The target was the DUF7768 domain-containing protein from Zhonglingvirus.

Target sequence: MKKNILIYIAGPYRSISHPSLGFFSVSDNIKRAEQTAINAVNALSKYGVYPLTPHLNTAHFERYTQVPEDMYWLDGTMAMMEQCDAVLLADHPALDMSQGTADEVKRAQELGMPVCRTVAELEECIASKVSQDGAFEYFIPRVHY

Starting binder sequence: SEEEAYELLENIEGGLAPLRRYVEKKAKPGSRETLISMIDSSLAEAKSLSLSESIEREEAILEAAESAGETDIAKIAANFLAFLREEEAQ

This is the structural model for those sequences.
């Protein structure tokens, strides 16, 4: 039976003032993560790819909650990422200035999760894994039970 | 509106926090403490400052960075200041 391939969308959330590219607001960052997820679905839905986009899940929760530390949000998004099969980086020109994204990439690499910079890289990763594990399986998830 | 006020605060805090990390990693020792102190003061008061006061604080950070010859920090501060000025004009 085919298994859905869960893709974590990793990208900036907090605003970024880039020295050469300008300012990217929280709203800009959310829209870019959303567009990345939409692009992945349009290109890869035929493989059963489904995005998990934290920017569309818990955005703005900090406005209405009283949590003791920023680590609460980081720990939660890491837990969500660890349930996914791969990471897709948001199409964001200032991606390299996001510490949160860098931390997620580092954690994904430590877990041996594929980290893809583009939809094309993600498709190649899926195709490569299917070839290794047989014709009827897409991606073997790294799932913590 | 209340929603616009929250979004502005998120952008201010998000603009200042990455700037602080950049200064901590990249600033010359002679500049770093002064710039960090100014950024930390603005962060601590971000919820209580008016937009006009936030602009004044960012102008001071920009002037300090320029005076210290911190070219990349000055560009980052200037881009954030431009965002704040656009918000005020609306």

Every structure and every effect on binding described here was predicted by computation, not measured.

## Design 1: position 6

With leucine in place of the binder's Tyr6, recognition of the target was predicted to continue about unaltered. Both side chains rested against the target's Arg63 from helix 1, suggesting that this contact did not need an aromatic ring. The starting design remained the incumbent.

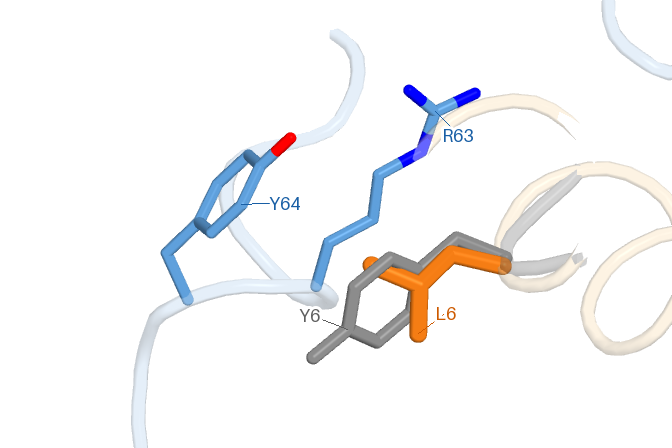
Leucine in place of Tyr6 near the target's Arg63 and Tyr64, with the old side chain gray, the new one orange and target residues blue. Here and below, any dashes link polar atoms that lie close in one sampled model; the text follows the consensus of the predictions, so the two can differ.

## Design 2: position 14

Alanine in place of Gly14 seemed to hurt predicted binding badly. The glycine, in helix 1, only grazed the target's Arg14 and Ser15, and the variant could not be placed reliably. Perhaps the helix ran too close to that loop to admit even a methyl group.

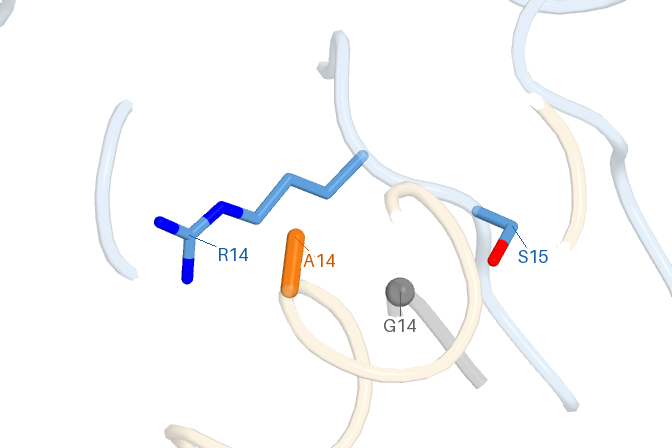
Alanine in place of Gly14, laid onto the earlier design's pose, with the target's Arg14 and Ser15.

## Design 3: position 7

After histidine went in place of Glu7, the binder likely bound far more loosely, according to the prediction. The helix 1 glutamate had hydrogen-bonded to the target's Ser27. No dependable pose emerged with histidine, so loss of that bond was only a possible cause.

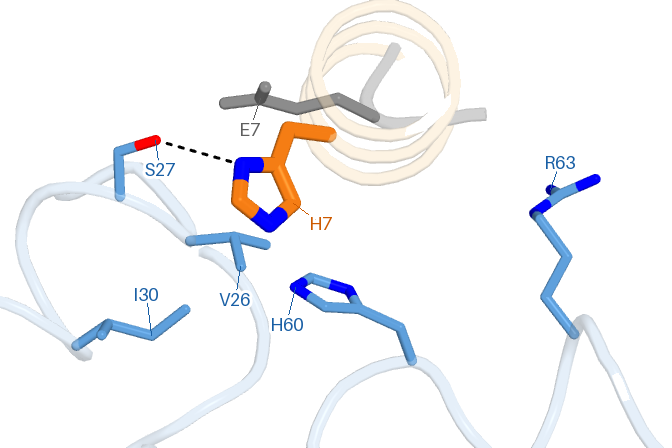
Histidine in place of Glu7, with the target's Val26, Ser27, Ile30, His60 and Arg63.

## Design 4: position 79

The variant with aspartate in place of Asn79 was computed to be affinity-lowering. From helix 4, asparagine had hydrogen-bonded to the backbone of the target's His18 and Pro19 while touching Gly22. Aspartate kept only the Gly22 contact, and the binder's Glu10 and Asn11 rearranged their contacts too. An amide can donate hydrogen bonds and a carboxylate cannot, which probably explained the loss.

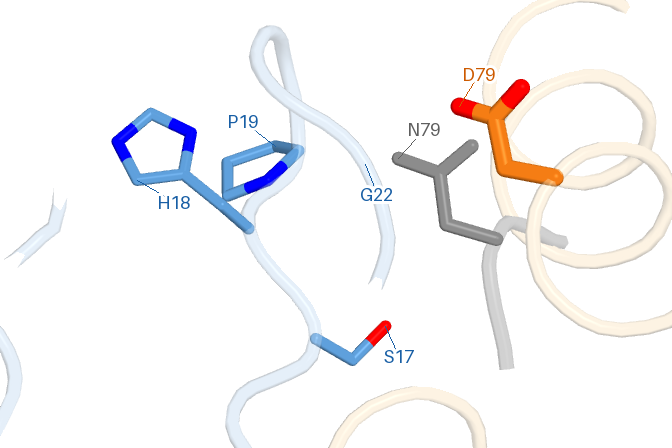
Aspartate in place of Asn79, with the target's Ser17, His18, Pro19 and Gly22.

## Design 5: position 80

With tyrosine in place of Phe80, recognition was expected to deteriorate. Either ring lay against the target's Phe23, but the backbone hydrogen bond from this helix 4 position to the target's Ser17 disappeared. The added hydroxyl may have been poorly tolerated in a snug, nonpolar spot.

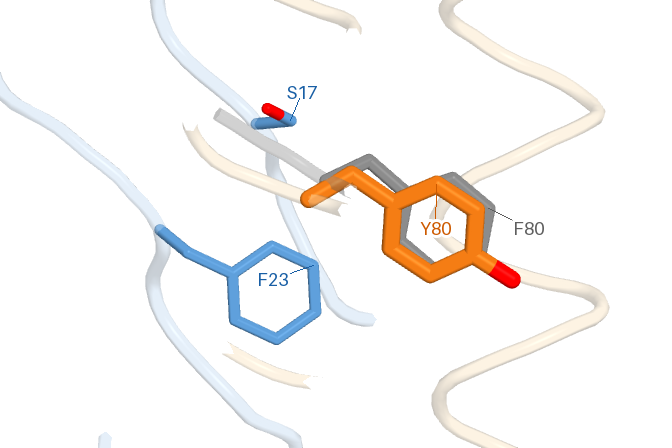
Tyrosine in place of Phe80, with the target's Ser17 and Phe23.

## Design 6: position 3

Arginine in place of Glu3 appeared to hurt binding in the model. Early in helix 1, the glutamate had formed a salt bridge with the target's Arg63. Reversing the charge presumably turned attraction into repulsion, although the variant's pose was too uncertain to show this.

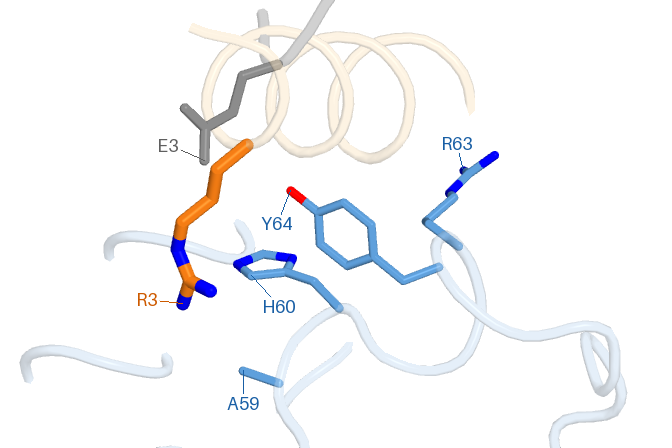
Arginine in place of Glu3, with the target's Ala59, His60, Arg63 and Tyr64.

## Design 7: position 83

With leucine in place of Phe83, the binder was predicted to hold on more loosely. This helix 4 ring had joined Phe80 against the target's Phe23. Leucine left the pose unresolved; though also hydrophobic, it may have lacked the reach and flat face needed there.

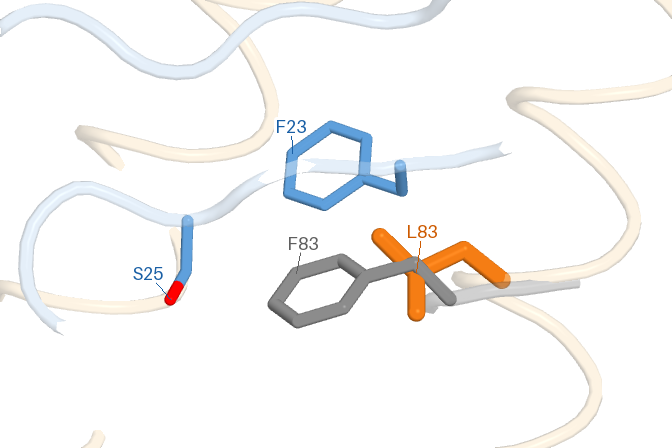
Leucine in place of Phe83, with the target's Phe23 and Ser25.

## Design 8: position 86

Lysine in place of Glu86 came out as affinity-preserving in the prediction. Neither residue, late in helix 4, made a lasting contact with the target, which probably explained why the charge reversal mattered so little.

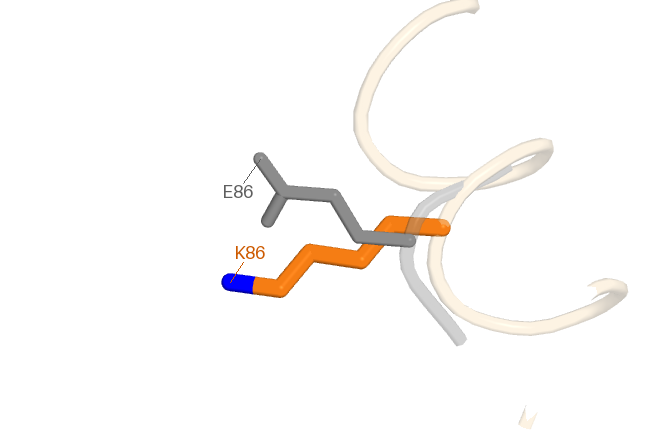
Lysine in place of Glu86, with no target residue close enough to be drawn.

## Design 9: position 7

With tyrosine in place of Glu7, predicted recognition deteriorated, though less severely than with histidine. Again the glutamate that bonded to the target's Ser27 was removed, and again the binder's placement was uncertain. Neither ring seemed able to stand in for it in the starting design.

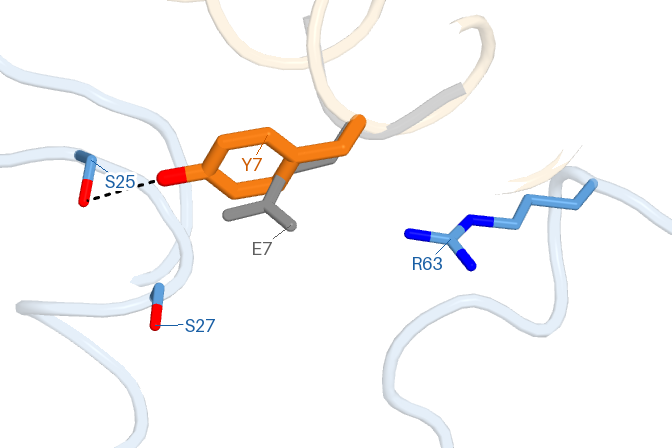
Tyrosine in place of Glu7, with the target's Ser25, Ser27 and Arg63.

## Design 10: position 17

Proline in place of Ala17 seemed to help predicted binding, and this design became the incumbent. Both residues merely brushed the target's Arg14, so the contacts did not explain the gain. Proline restricts the backbone and might have adjusted the shape of helix 1.

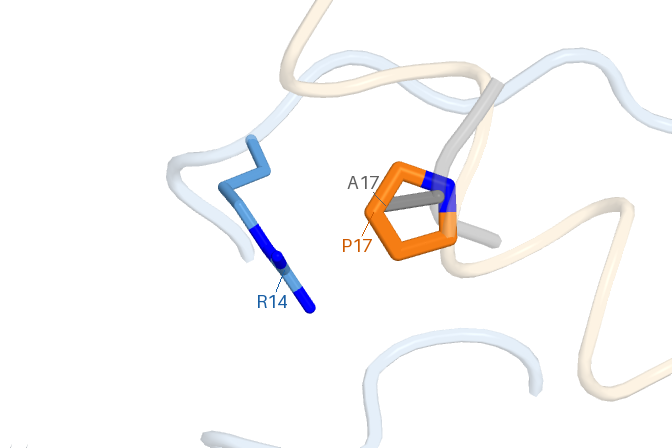
Proline in place of Ala17, with the target's Arg14.

## Design 11: position 10

After tyrosine went in place of Glu10, the binder was expected to bind much more loosely. The helix 1 glutamate had hydrogen-bonded to the target's His60 and both packed and formed a salt bridge with Arg63, despite lying near the like-charged Glu62. Tyrosine instead leaned on the target's Tyr13, Arg14, Val26 and Glu62.

Elsewhere, the binder's Glu7 gained a salt bridge to Arg63, while Asn11 lost its contact with the target's Phe23. The new contacts apparently could not make up for the lost ones.

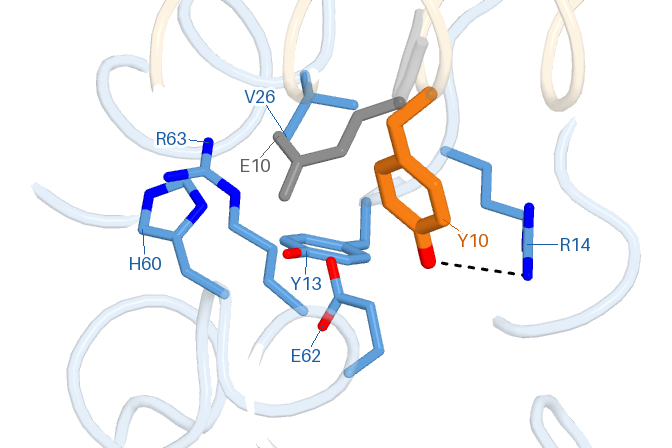
Tyrosine in place of Glu10, with the target's Tyr13, Arg14, Val26, His60, Glu62 and Arg63.

## Design 12: position 18

The variant with asparagine in place of Pro18 was computed to be affinity-enhancing and became the incumbent, carrying Pro17 forward. Proline, in helix 1, had hardly reached the target's Ser15. Asparagine settled against the target's Ile16 and hydrogen-bonded to the backbone of Ser17, so a small amide plausibly suited this exposed loop.

The binder's Tyr22 also gained contact with the target's Met97. Meanwhile Glu7 lost its bond to Ser27, and Glu10 stopped packing against Arg63 but kept the salt bridge.

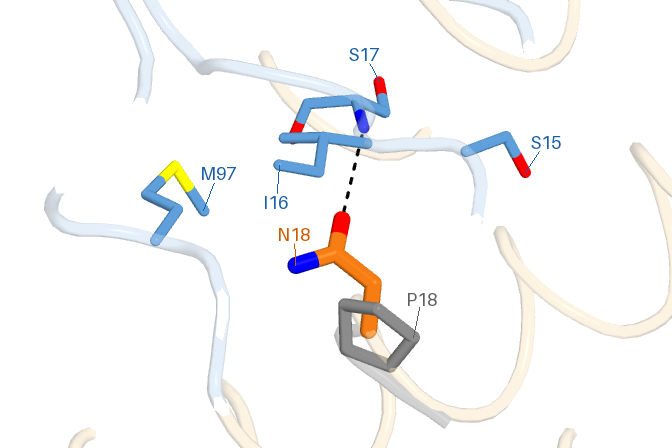
Asparagine in place of Pro18, with the target's Ser15, Ile16, Ser17 and Met97.

## Design 13: position 6

With phenylalanine in place of Tyr6, recognition was predicted to stay much the same, and the incumbent stood. The ring still lay against the target's Arg63. As with leucine, nonpolar bulk seemed sufficient without the hydroxyl.

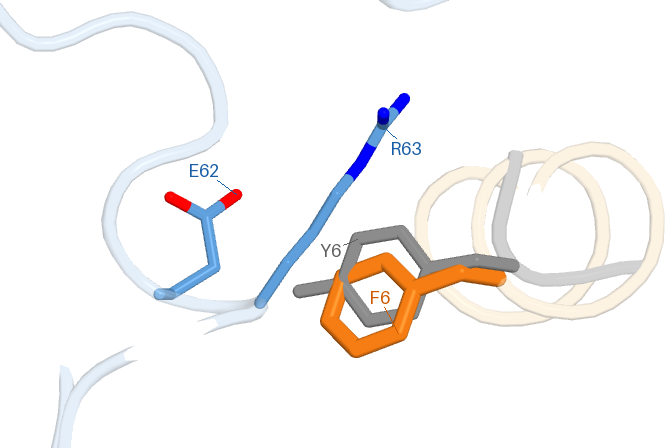
Phenylalanine in place of Tyr6, with the target's Glu62 and Arg63.

## Design 14: position 80

Glutamine in place of Phe80 appeared to hurt modelled binding severely. It removed the ring that met the target's Phe23, at the position whose backbone bonded to Ser17, and no trustworthy pose remained. Together with the tyrosine result, this suggested a preference for a wholly nonpolar side chain.

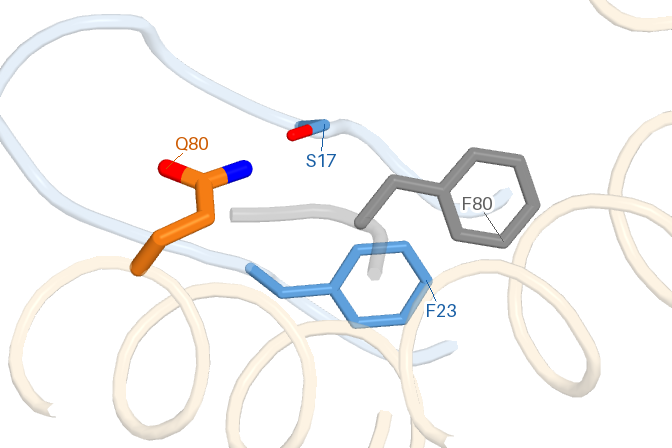
Glutamine in place of Phe80, laid onto the earlier design's pose, with the target's Ser17 and Phe23.

## Design 15: position 75

With tyrosine in place of Lys75, the binder likely bound about as before, by prediction. Both residues reached from helix 4 to the target's Pro19. Lysine's carbon chain and tyrosine's ring seemed to cover it comparably, so the incumbent kept lysine.

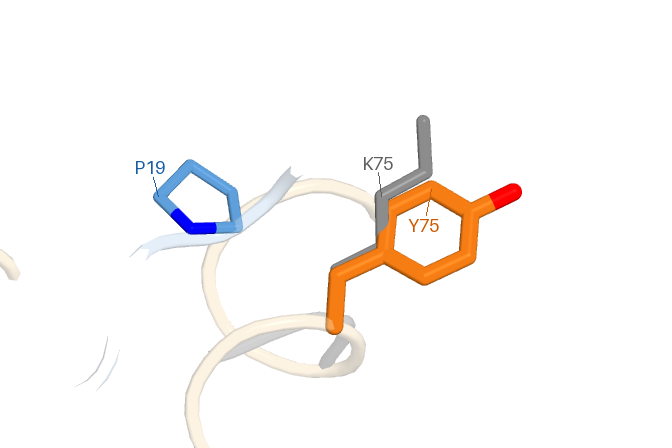
Tyrosine in place of Lys75, with the target's Pro19.

## Design 16: position 7

Tyrosine in place of Glu7, now made on the incumbent carrying Pro17 and Asn18, was computed to be affinity-preserving and was not kept. Here glutamate only skimmed the target's Arg63, and tyrosine only skimmed Ser25 and Ser27. The same edit had probably been costly in design 9 because there was still a hydrogen bond to lose.

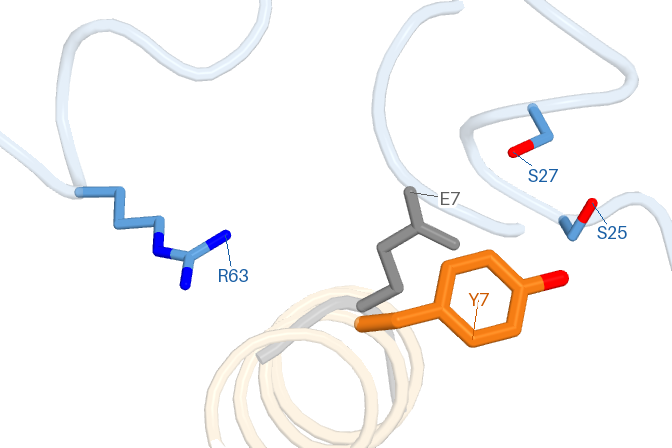
Tyrosine in place of Glu7, with the target's Ser25, Ser27 and Arg63.

## Design 17: position 10

With arginine in place of Glu10, recognition was expected to remain about level, leaving the incumbent unchanged. Arginine traded the salt bridge with the target's Arg63 for one with Glu62, kept a hydrogen bond to His60, added one to Tyr13 and touched Val26. With both charges on offer, either sign seemed workable. Unlike tyrosine, both residues bonded to His60 and formed a salt bridge.

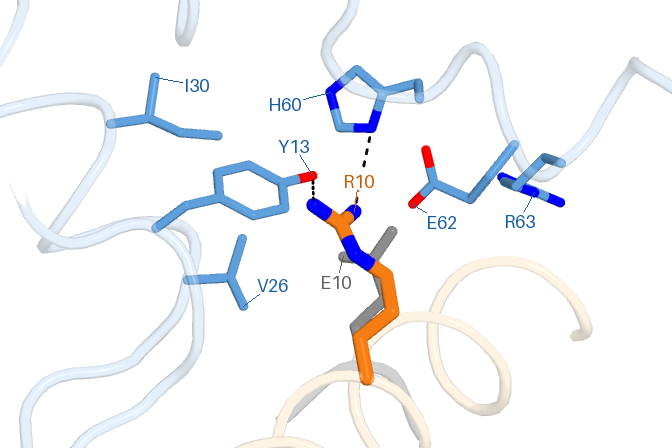
Arginine in place of Glu10, with the target's Tyr13, Val26, Ile30, His60, Glu62 and Arg63.

## The best design and what the target wanted

Design 12 was the best overall, with proline in place of Ala17 and asparagine in place of Pro18. It was predicted to bind far better than the starting design, through a confidently modelled interface.

Final binder sequence: SEEEAYELLENIEGGLPNLRRYVEKKAKPGSRETLISMIDSSLAEAKSLSLSESIEREEAILEAAESAGETDIAKIAANFLAFLREEEAQ

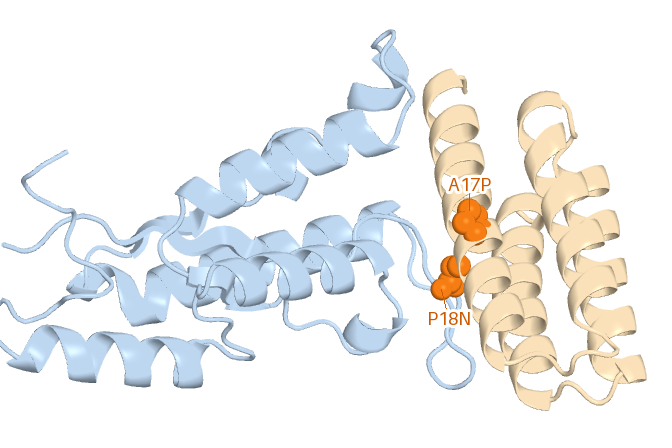
The whole final complex, with the target pale blue, the binder pale orange and the side chains that differ from the start as orange spheres.

On helix 1, the predictions favored glycine at 14, proline at 17 and asparagine at 18, along the target's loop from Arg14 to Ser17. Position 10 did best with a charged residue that bonded to the target's His60 and paired with Glu62 or Arg63. Position 6 accepted each large hydrophobic residue tried against Arg63. The binder's Asn11, Gly15, Arg21 and Tyr22 also made contacts but were never edited.

On helix 4, they favored phenylalanines at 80 and 83 against the target's Phe23, and an amide at 79 for the backbone of His18 and Pro19. The unedited Ile76 met the target's Ser17 and Pro19. Positions 75 and 86 tolerated the edits tried, while position 7 accepted a ring only once its bond to the target's Ser27 had gone.

The predictions argued against arginine at 3, tyrosine at 10, even a methyl group at 14, a carboxylate at 79, polar groups at 80 and trading the ring at 83 for leucine.